# Mutating a minibinder against a DUF2867 protein

The target was a DUF2867 domain-containing protein from Heliomicrobium.

Target sequence: MCAVSVAEVPIPQDALVAASLQPIHYGDCYRMQVPKNFTGGVDDLTGLIFSPASNPSWASGLTKVRDSVVGLFGIKRVTPGPGAAKQGDSLQPGQRRLLFPIIARTDTELLLGLDDRHLDFRVSVRLVEEGANRSVDVATVVKFHNLLGRAYFVPVKPFHRLLVPAIMKKAALNWEMANTDEG

Starting binder: SPEKLEELAIKGAEVLDAIVEGRSVEEVRRKLEEFIRYMDENGDLLEKYPDLREAYPLRDELFREHEARMRQ

In silico complex, binder last:
């Protein structure tokens, strides 16, 4: 059993995600240490976290919620194709290689998201340096446009808050198992 | 209880689907009512996930919106 832990932290005010919606009606941010000896950048972390292999096995029943979210934005289930994001690729705005479009980026943060008539959301993956350690933040922000947007988000919220930390942990475990480097 | 969480997720998805499909406000409210009923019958879910309490005033707001549309 991996000892990796995920903590909820305030959204850093200097992150792209913090200014990505005005106003922000809901926000969260989950922080985890980057796996030992991981040398990749934010593009590699994003690919790892959004990999289908990072879905925890206990979350199979939650696929109906994910399918409903995907349906809201007109996104079909995606099987990586020839242009799918892979290790070492630079991810650019406008690309749809991930579950959600890339909206903006820096060298250390990728911002994804969609706009809808009921609500807008943004998700970011951000590499954070903490002295000798590197951490990854996965942050989510939502802006509601109307009552139906609020009605949509309330059932989603508890599953989102369970799933994001679990996905982050699974992603780290998957990388460590595939990369048995000398520690 | 993974079974309770899975059933709650199914009922939550039904609310989302009604909204995505553009169903009436009353249909959305009815699906939210089913979600709330499941929470009421399984009180440990509310203790574990207190944010779910946001559904109660939302149901009332949806009811008032439905009534307003019927008067137009």

Every structure and every effect on binding here was computed, and none was measured.

## Contacts along helices 1, 2 and 4

The first mutant, E65R, was predicted to bind about as tightly as the starting design, which remained the incumbent, the best design so far. Glu65, in binder helix 4, had rested against target Leu147. Arginine only grazed that leucine and the binder shifted, so neither the negative charge nor that contact seemed essential.

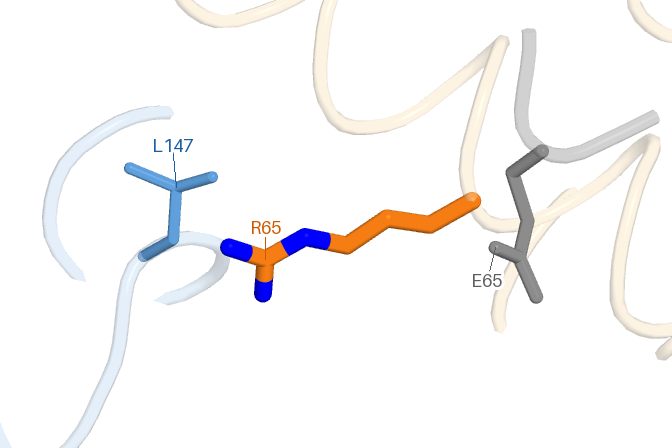
E65R near target Leu147, with the old binder overlaid on the new pose, the old side chain gray, the new one orange and target residues blue. In every panel, a dashed line is a polar contact in that particular model; the text counts only contacts that most of the models share.

Relative to the incumbent, A13E with Y49V and E54V was predicted to bind far worse. In helix 1, Glu13 kept alanine's contact with target Lys64 but lost Val65. Loop residue Val49 added target Pro158 to Leu162, while Val54 in helix 4 gave up a salt bridge to target Lys157 and packing on Val154. No single mutation could be blamed.

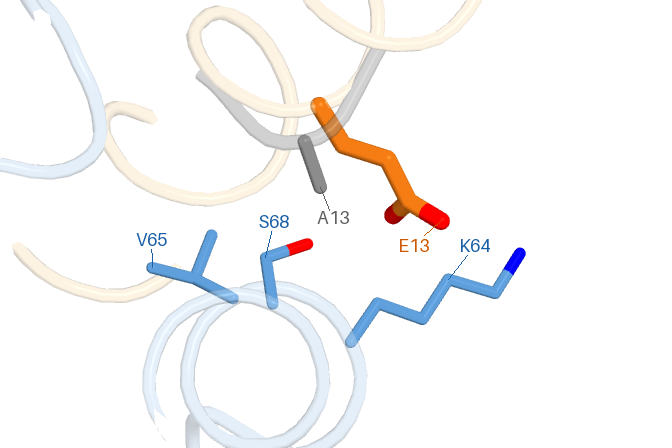
A13E with target Lys64, Val65 and Ser68.

Once E6R and L16M were made in helix 1, the modelled grip was much looser. Binder position 6 moved from target Gly61 to Leu62, and Met16 reached target Leu72 but lost leucine's contact with Pro155. The charge reversal or the more flexible methionine could have been responsible.

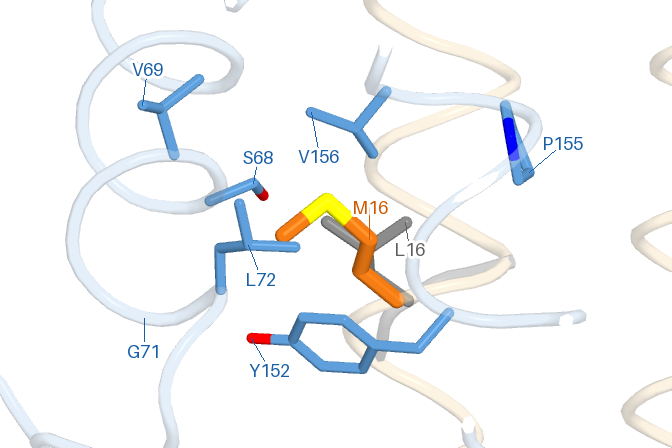
L16M among target Ser68, Leu72, Tyr152, Pro155 and Val156.

Next came A9F with L58I, and predicted binding was diminished. Binder Ala9 had touched target Phe159, whereas phenylalanine lay against Val65, Tyr152 and Val156 in a shifted pose. In helix 4, Ile58 kept target Ala151 but traded Arg150 and Val154 for Leu147. The large ring may have displaced helix 1, although its effect was not isolated.

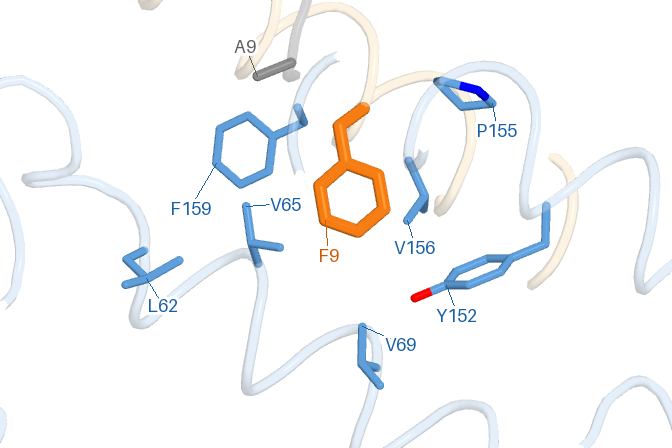
A9F among target Val65, Tyr152, Val156 and Phe159.

With E65S, the binder was expected to bind far less avidly. Serine left target Leu147 and merely brushed Leu148. The pose shifted, taking binder Leu5 and Leu8 off target Phe159. Arginine had also relinquished Leu147, so that loss was no explanation; serine's weaker tendency to form a helix may have mattered.

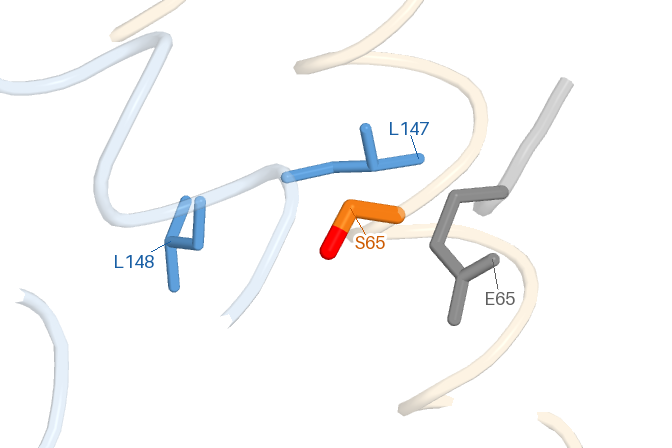
E65S near target Leu147 and Leu148.

Together, A13F, V28I and F35M made the computed interaction much weaker. Binder Phe13 kept target Val65 and exchanged Lys64 for Val69. In helix 2, Ile28 lost valine's contact with target Leu148, and Met35 scarcely reached Pro155, where phenylalanine had packed. The binder shifted, and its Val15 and Leu16 also left that proline.

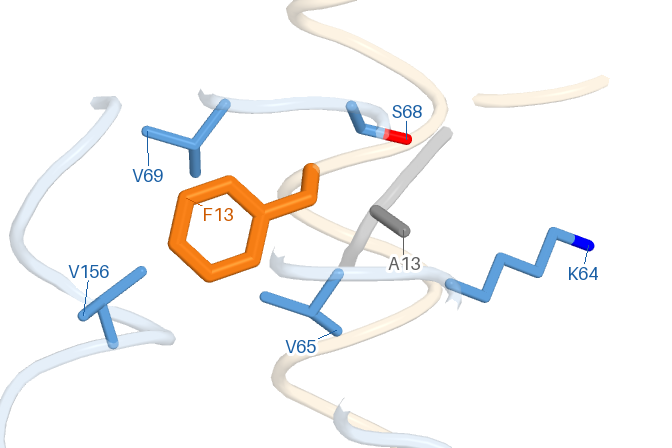
A13F with target Lys64, Val65 and Val69.

## Helix 1

The sequence containing V15L was predicted to bind far more loosely. Leucine touched target Pro155 just as valine had, but binder Leu8, Ile19 and Glu54 lost target Phe159, Leu148 and Val154, respectively. The longer side chain may have disturbed packing around it.

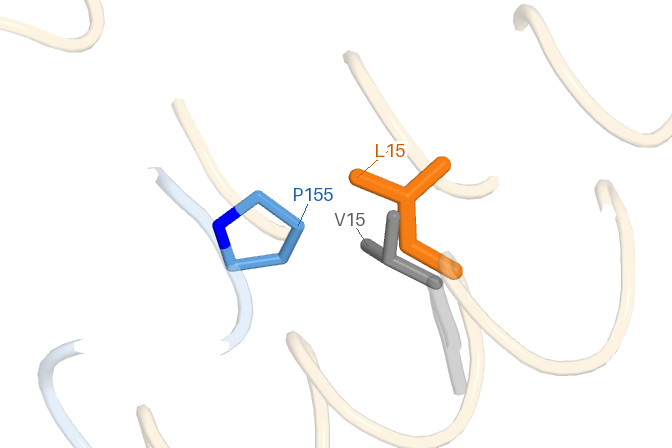
V15L beside target Pro155, with the old binder overlaid on the new pose.

Against the incumbent, E6V with I10R was predicted to bind worse. Binder Val6 kept target Gly61 and added Phe159, while position 10 went from grazing target Lys64 to grazing Val65. The pose shifted, and binder Leu5 lost target Leu162. Arginine near a lysine could have been unfavorable, but the mutations were not separated.

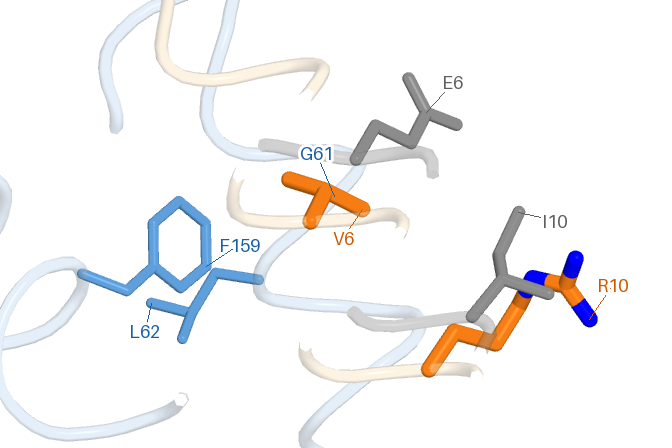
E6V and I10R with target Gly61, Leu62 and Phe159, the old binder overlaid on the new pose.

Once L8Y, A9V and D17I were made, the modelled grip tightened, and this mutant became the incumbent. Binder position 8 moved from target Phe159 to Pro155. Val9 kept alanine's contact with target Phe159 and added Pro155 and Val156. Ile17 replaced aspartate's hydrogen bond to target Ser68 with packing on Ser68 and Leu72. The pose shifted, bringing binder Pro2 and Glu3 onto target Trp58. Better coverage of nonpolar surface plausibly helped, though the credit belonged to the set.

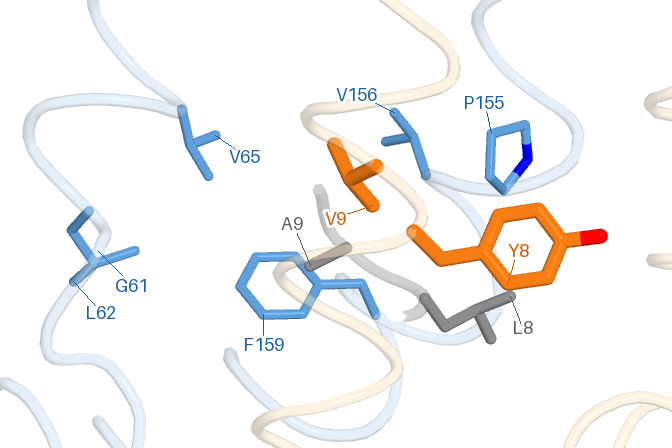
A9V and L8Y with target Pro155, Val156 and Phe159.

Predicted binding was greatly diminished by P2V. Valine still lay against target Trp58, but binder Glu3 lost that ring, Glu6 lost a hydrogen bond to the backbone of target Leu62, and Leu16 left target Leu148. Proline's rigidity may have set the start of helix 1 in a way valine could not.

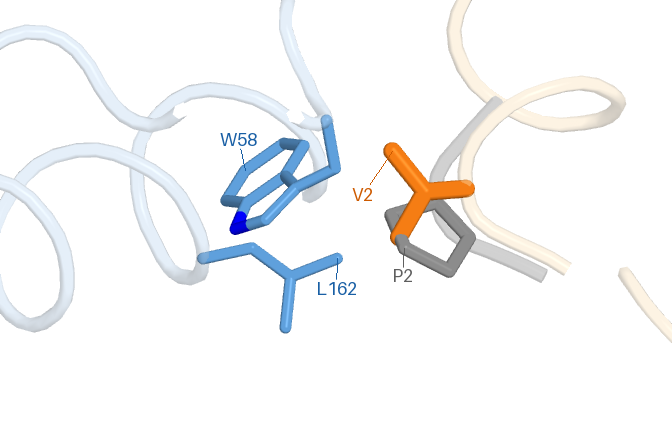
P2V near target Trp58 and Leu162.

## Helix 4, the loop and helix 1

With R59Y, the binder was expected to bind more avidly, and the mutation was carried forward. Binder Arg59, in helix 4, had hydrogen-bonded to the backbone of target Ala151 and touched Pro155. Tyrosine kept the bond and packed on Ala151 itself. A neutral ring probably suited this largely nonpolar patch better than a charge did.

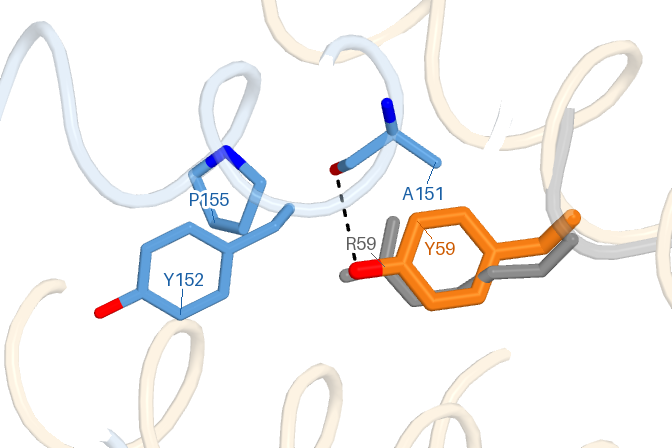
R59Y with target Ala151, Tyr152 and Pro155.

Relative to the new incumbent, E6D with D51E made the computed interaction weaker. The shorter binder Asp6 kept a hydrogen bond to the backbone of target Gly61 and packing on Phe159, but lost the bond to Leu62 and packing on Ala59 and Gly61. The longer Glu51, in helix 4, lost the salt bridge to target Lys157. Preserving charge had not preserved geometry.

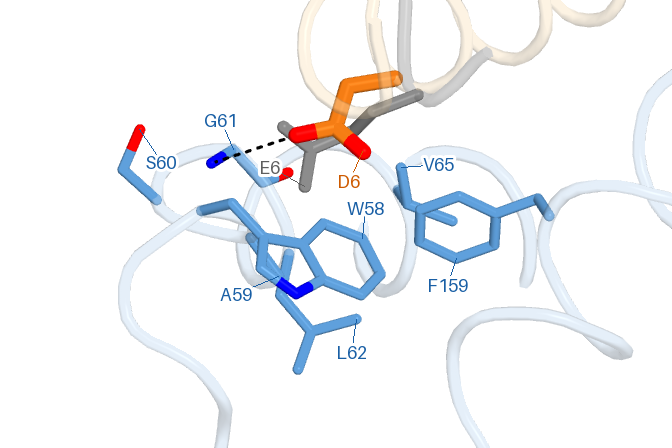
E6D with target Ala59, Gly61, Leu62 and Phe159.

The sequence containing Y49F bound with essentially unchanged predicted tightness and was not kept. Either ring in the binder's loop rested on target Pro158, suggesting that the hydroxyl contributed little.

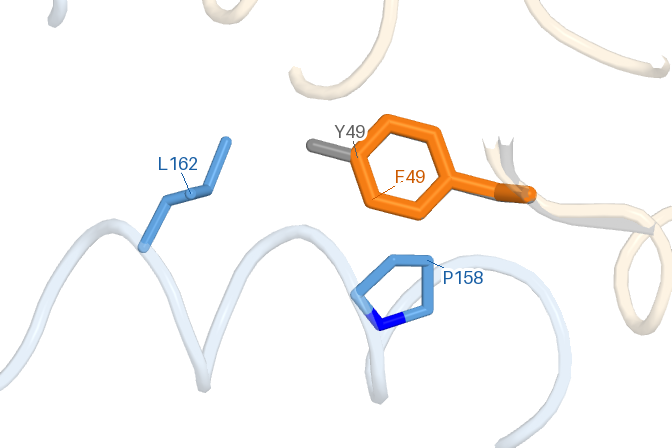
Y49F near target Pro158 and Leu162.

Compared with the incumbent, E3V with L16Y was predicted to bind far worse. Binder Val3 lost glutamate's contact with target Trp58. Tyr16 kept target Leu148 and Tyr152 but exchanged Leu72 and Ala151 for Val69 and Phe73, while binder Val9 came off target Val156 and Phe159. The bulky ring may have pried helix 1 away.

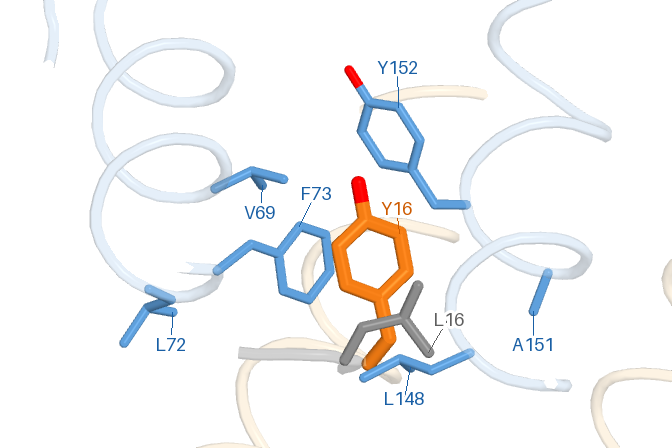
L16Y among target Val69, Leu72, Phe73, Leu148, Ala151 and Tyr152.

Once E6V and Y8L were made, the modelled grip was tighter, giving a new incumbent. Binder Val6 gave up glutamate's backbone hydrogen bonds and its contact with target Ala59, but still packed on Gly61 and Phe159. The restored Leu8 touched target Pro155 as tyrosine had, and binder Pro2 gained target Leu162. E6V had earlier been part of a losing pair, so its value may have depended on the accompanying mutation or the changed pose.

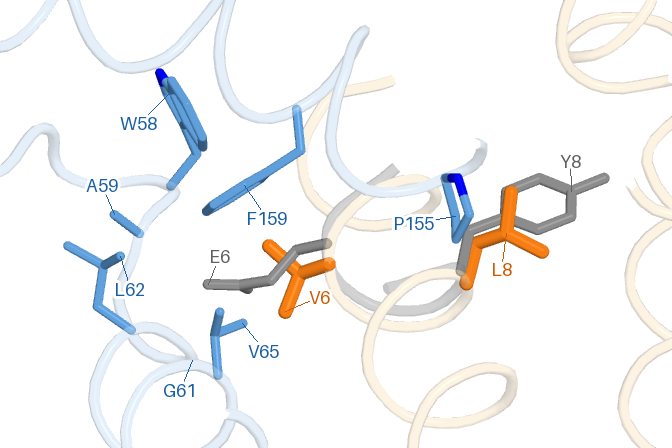
E6V and Y8L with target Gly61, Pro155 and Phe159.

## The face opposite target Ala151 and Val154

Next were A55R and L58A in helix 4, which sharply diminished predicted binding. Binder Ala55 had packed on target Val154, which arginine hardly touched. Ala58 kept target Ala151 but lost Leu147 and Arg150, and binder Leu52 left target Pro155. A long, charged side chain may have fitted poorly where alanine had sat.

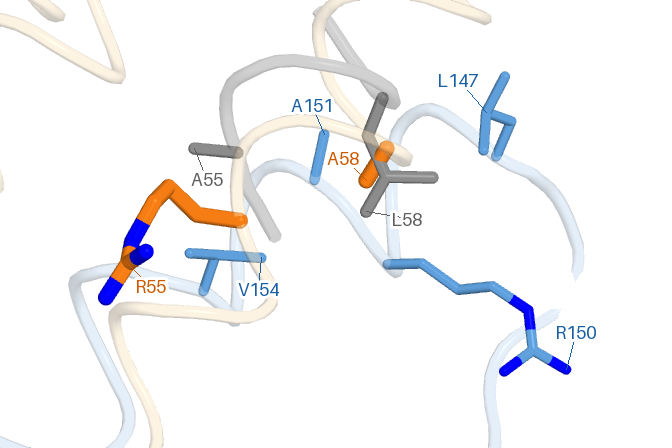
L58A and A55R with target Leu147, Arg150, Ala151 and Val154.

With Y49F, L58N and Y59I, the binder was expected to bind far less avidly. It took a different pose, with Phe49 touching target Leu162 as well as Pro158. Neither Asn58 nor Ile59 held a steady target contact, and the hydrogen bond to target Ala151 was gone. Since Y49F alone had been neutral on an earlier incumbent, the helix 4 mutations were the likelier cause.

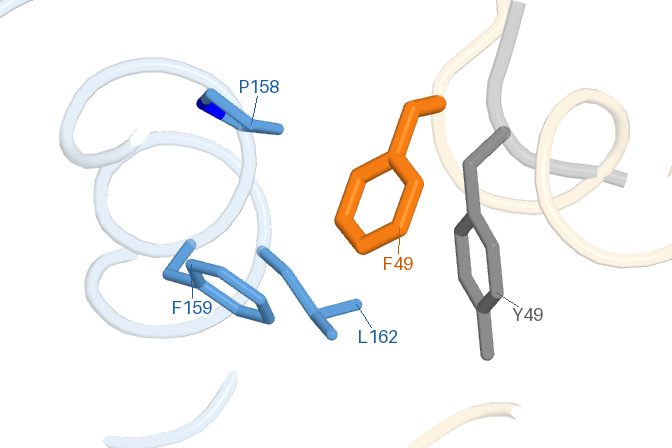
Y49F with target Pro158, Phe159 and Leu162, the old binder overlaid on the new pose.

Relative to the incumbent, E3V with L58A made the computed interaction neither stronger nor weaker, and neither was kept. Binder position 3 only skimmed target Trp58 before and after. Ala58 again retained just target Ala151, while binder Ile17 regained target Ser68. Tolerance of this pair pointed to A55R and L16Y as the likelier causes of the earlier losses, without proving it.

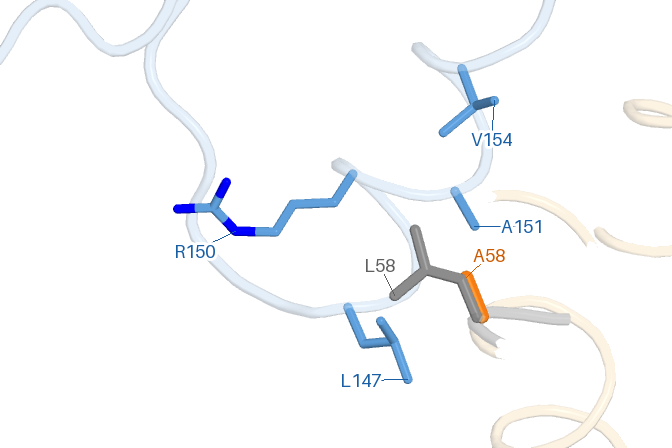
L58A with target Leu147, Arg150, Ala151 and Val154.

## The complete interface

The best design carried E6V, A9V, D17I and R59Y. It had a confidently modelled interface and was predicted to bind far better than the start.

Final binder: SPEKLVELVIKGAEVLIAIVEGRSVEEVRRKLEEFIRYMDENGDLLEKYPDLREAYPLYDELFREHEARMRQ

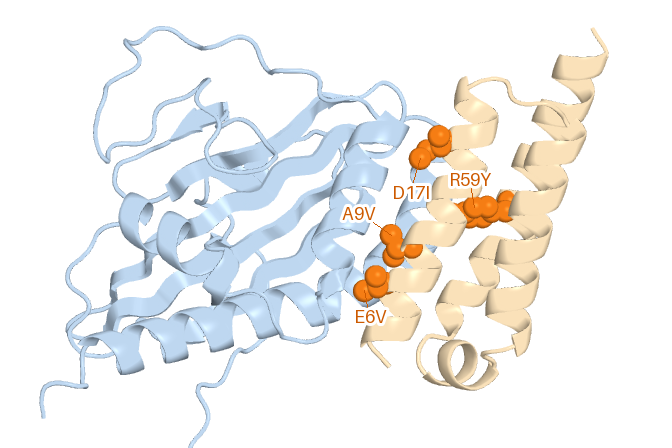
The whole final complex, with the target pale blue, the binder pale orange and side chains that differ from the start as orange spheres.

The predictions favored a mostly nonpolar binder face with moderately sized side chains. In helix 1, that meant proline at position 2 against target Trp58 and Leu162, followed by Leu5, Val6, Leu8 and Val9 over the surface around target Pro155 and Phe159. Binder Leu16 and Ile17 extended the packing to target Leu72, with Leu16 also reaching Leu148 and Tyr152.

In helix 4, the clearest preference was tyrosine at position 59, packing on target Ala151 and hydrogen-bonding to its backbone. The favored design also kept binder Asp51 paired with target Lys157, and Leu52 and a small Ala55 against target Val154. Loop position 49 accepted either tyrosine or phenylalanine, and positions 3 and 58 tolerated valine and alanine together.

The predictions disfavored valine at binder position 2, leucine at 15 and serine at 65. Less certainly, because they came with other mutations, they also argued against large rings at 9, 13 and 16 and arginine at 55.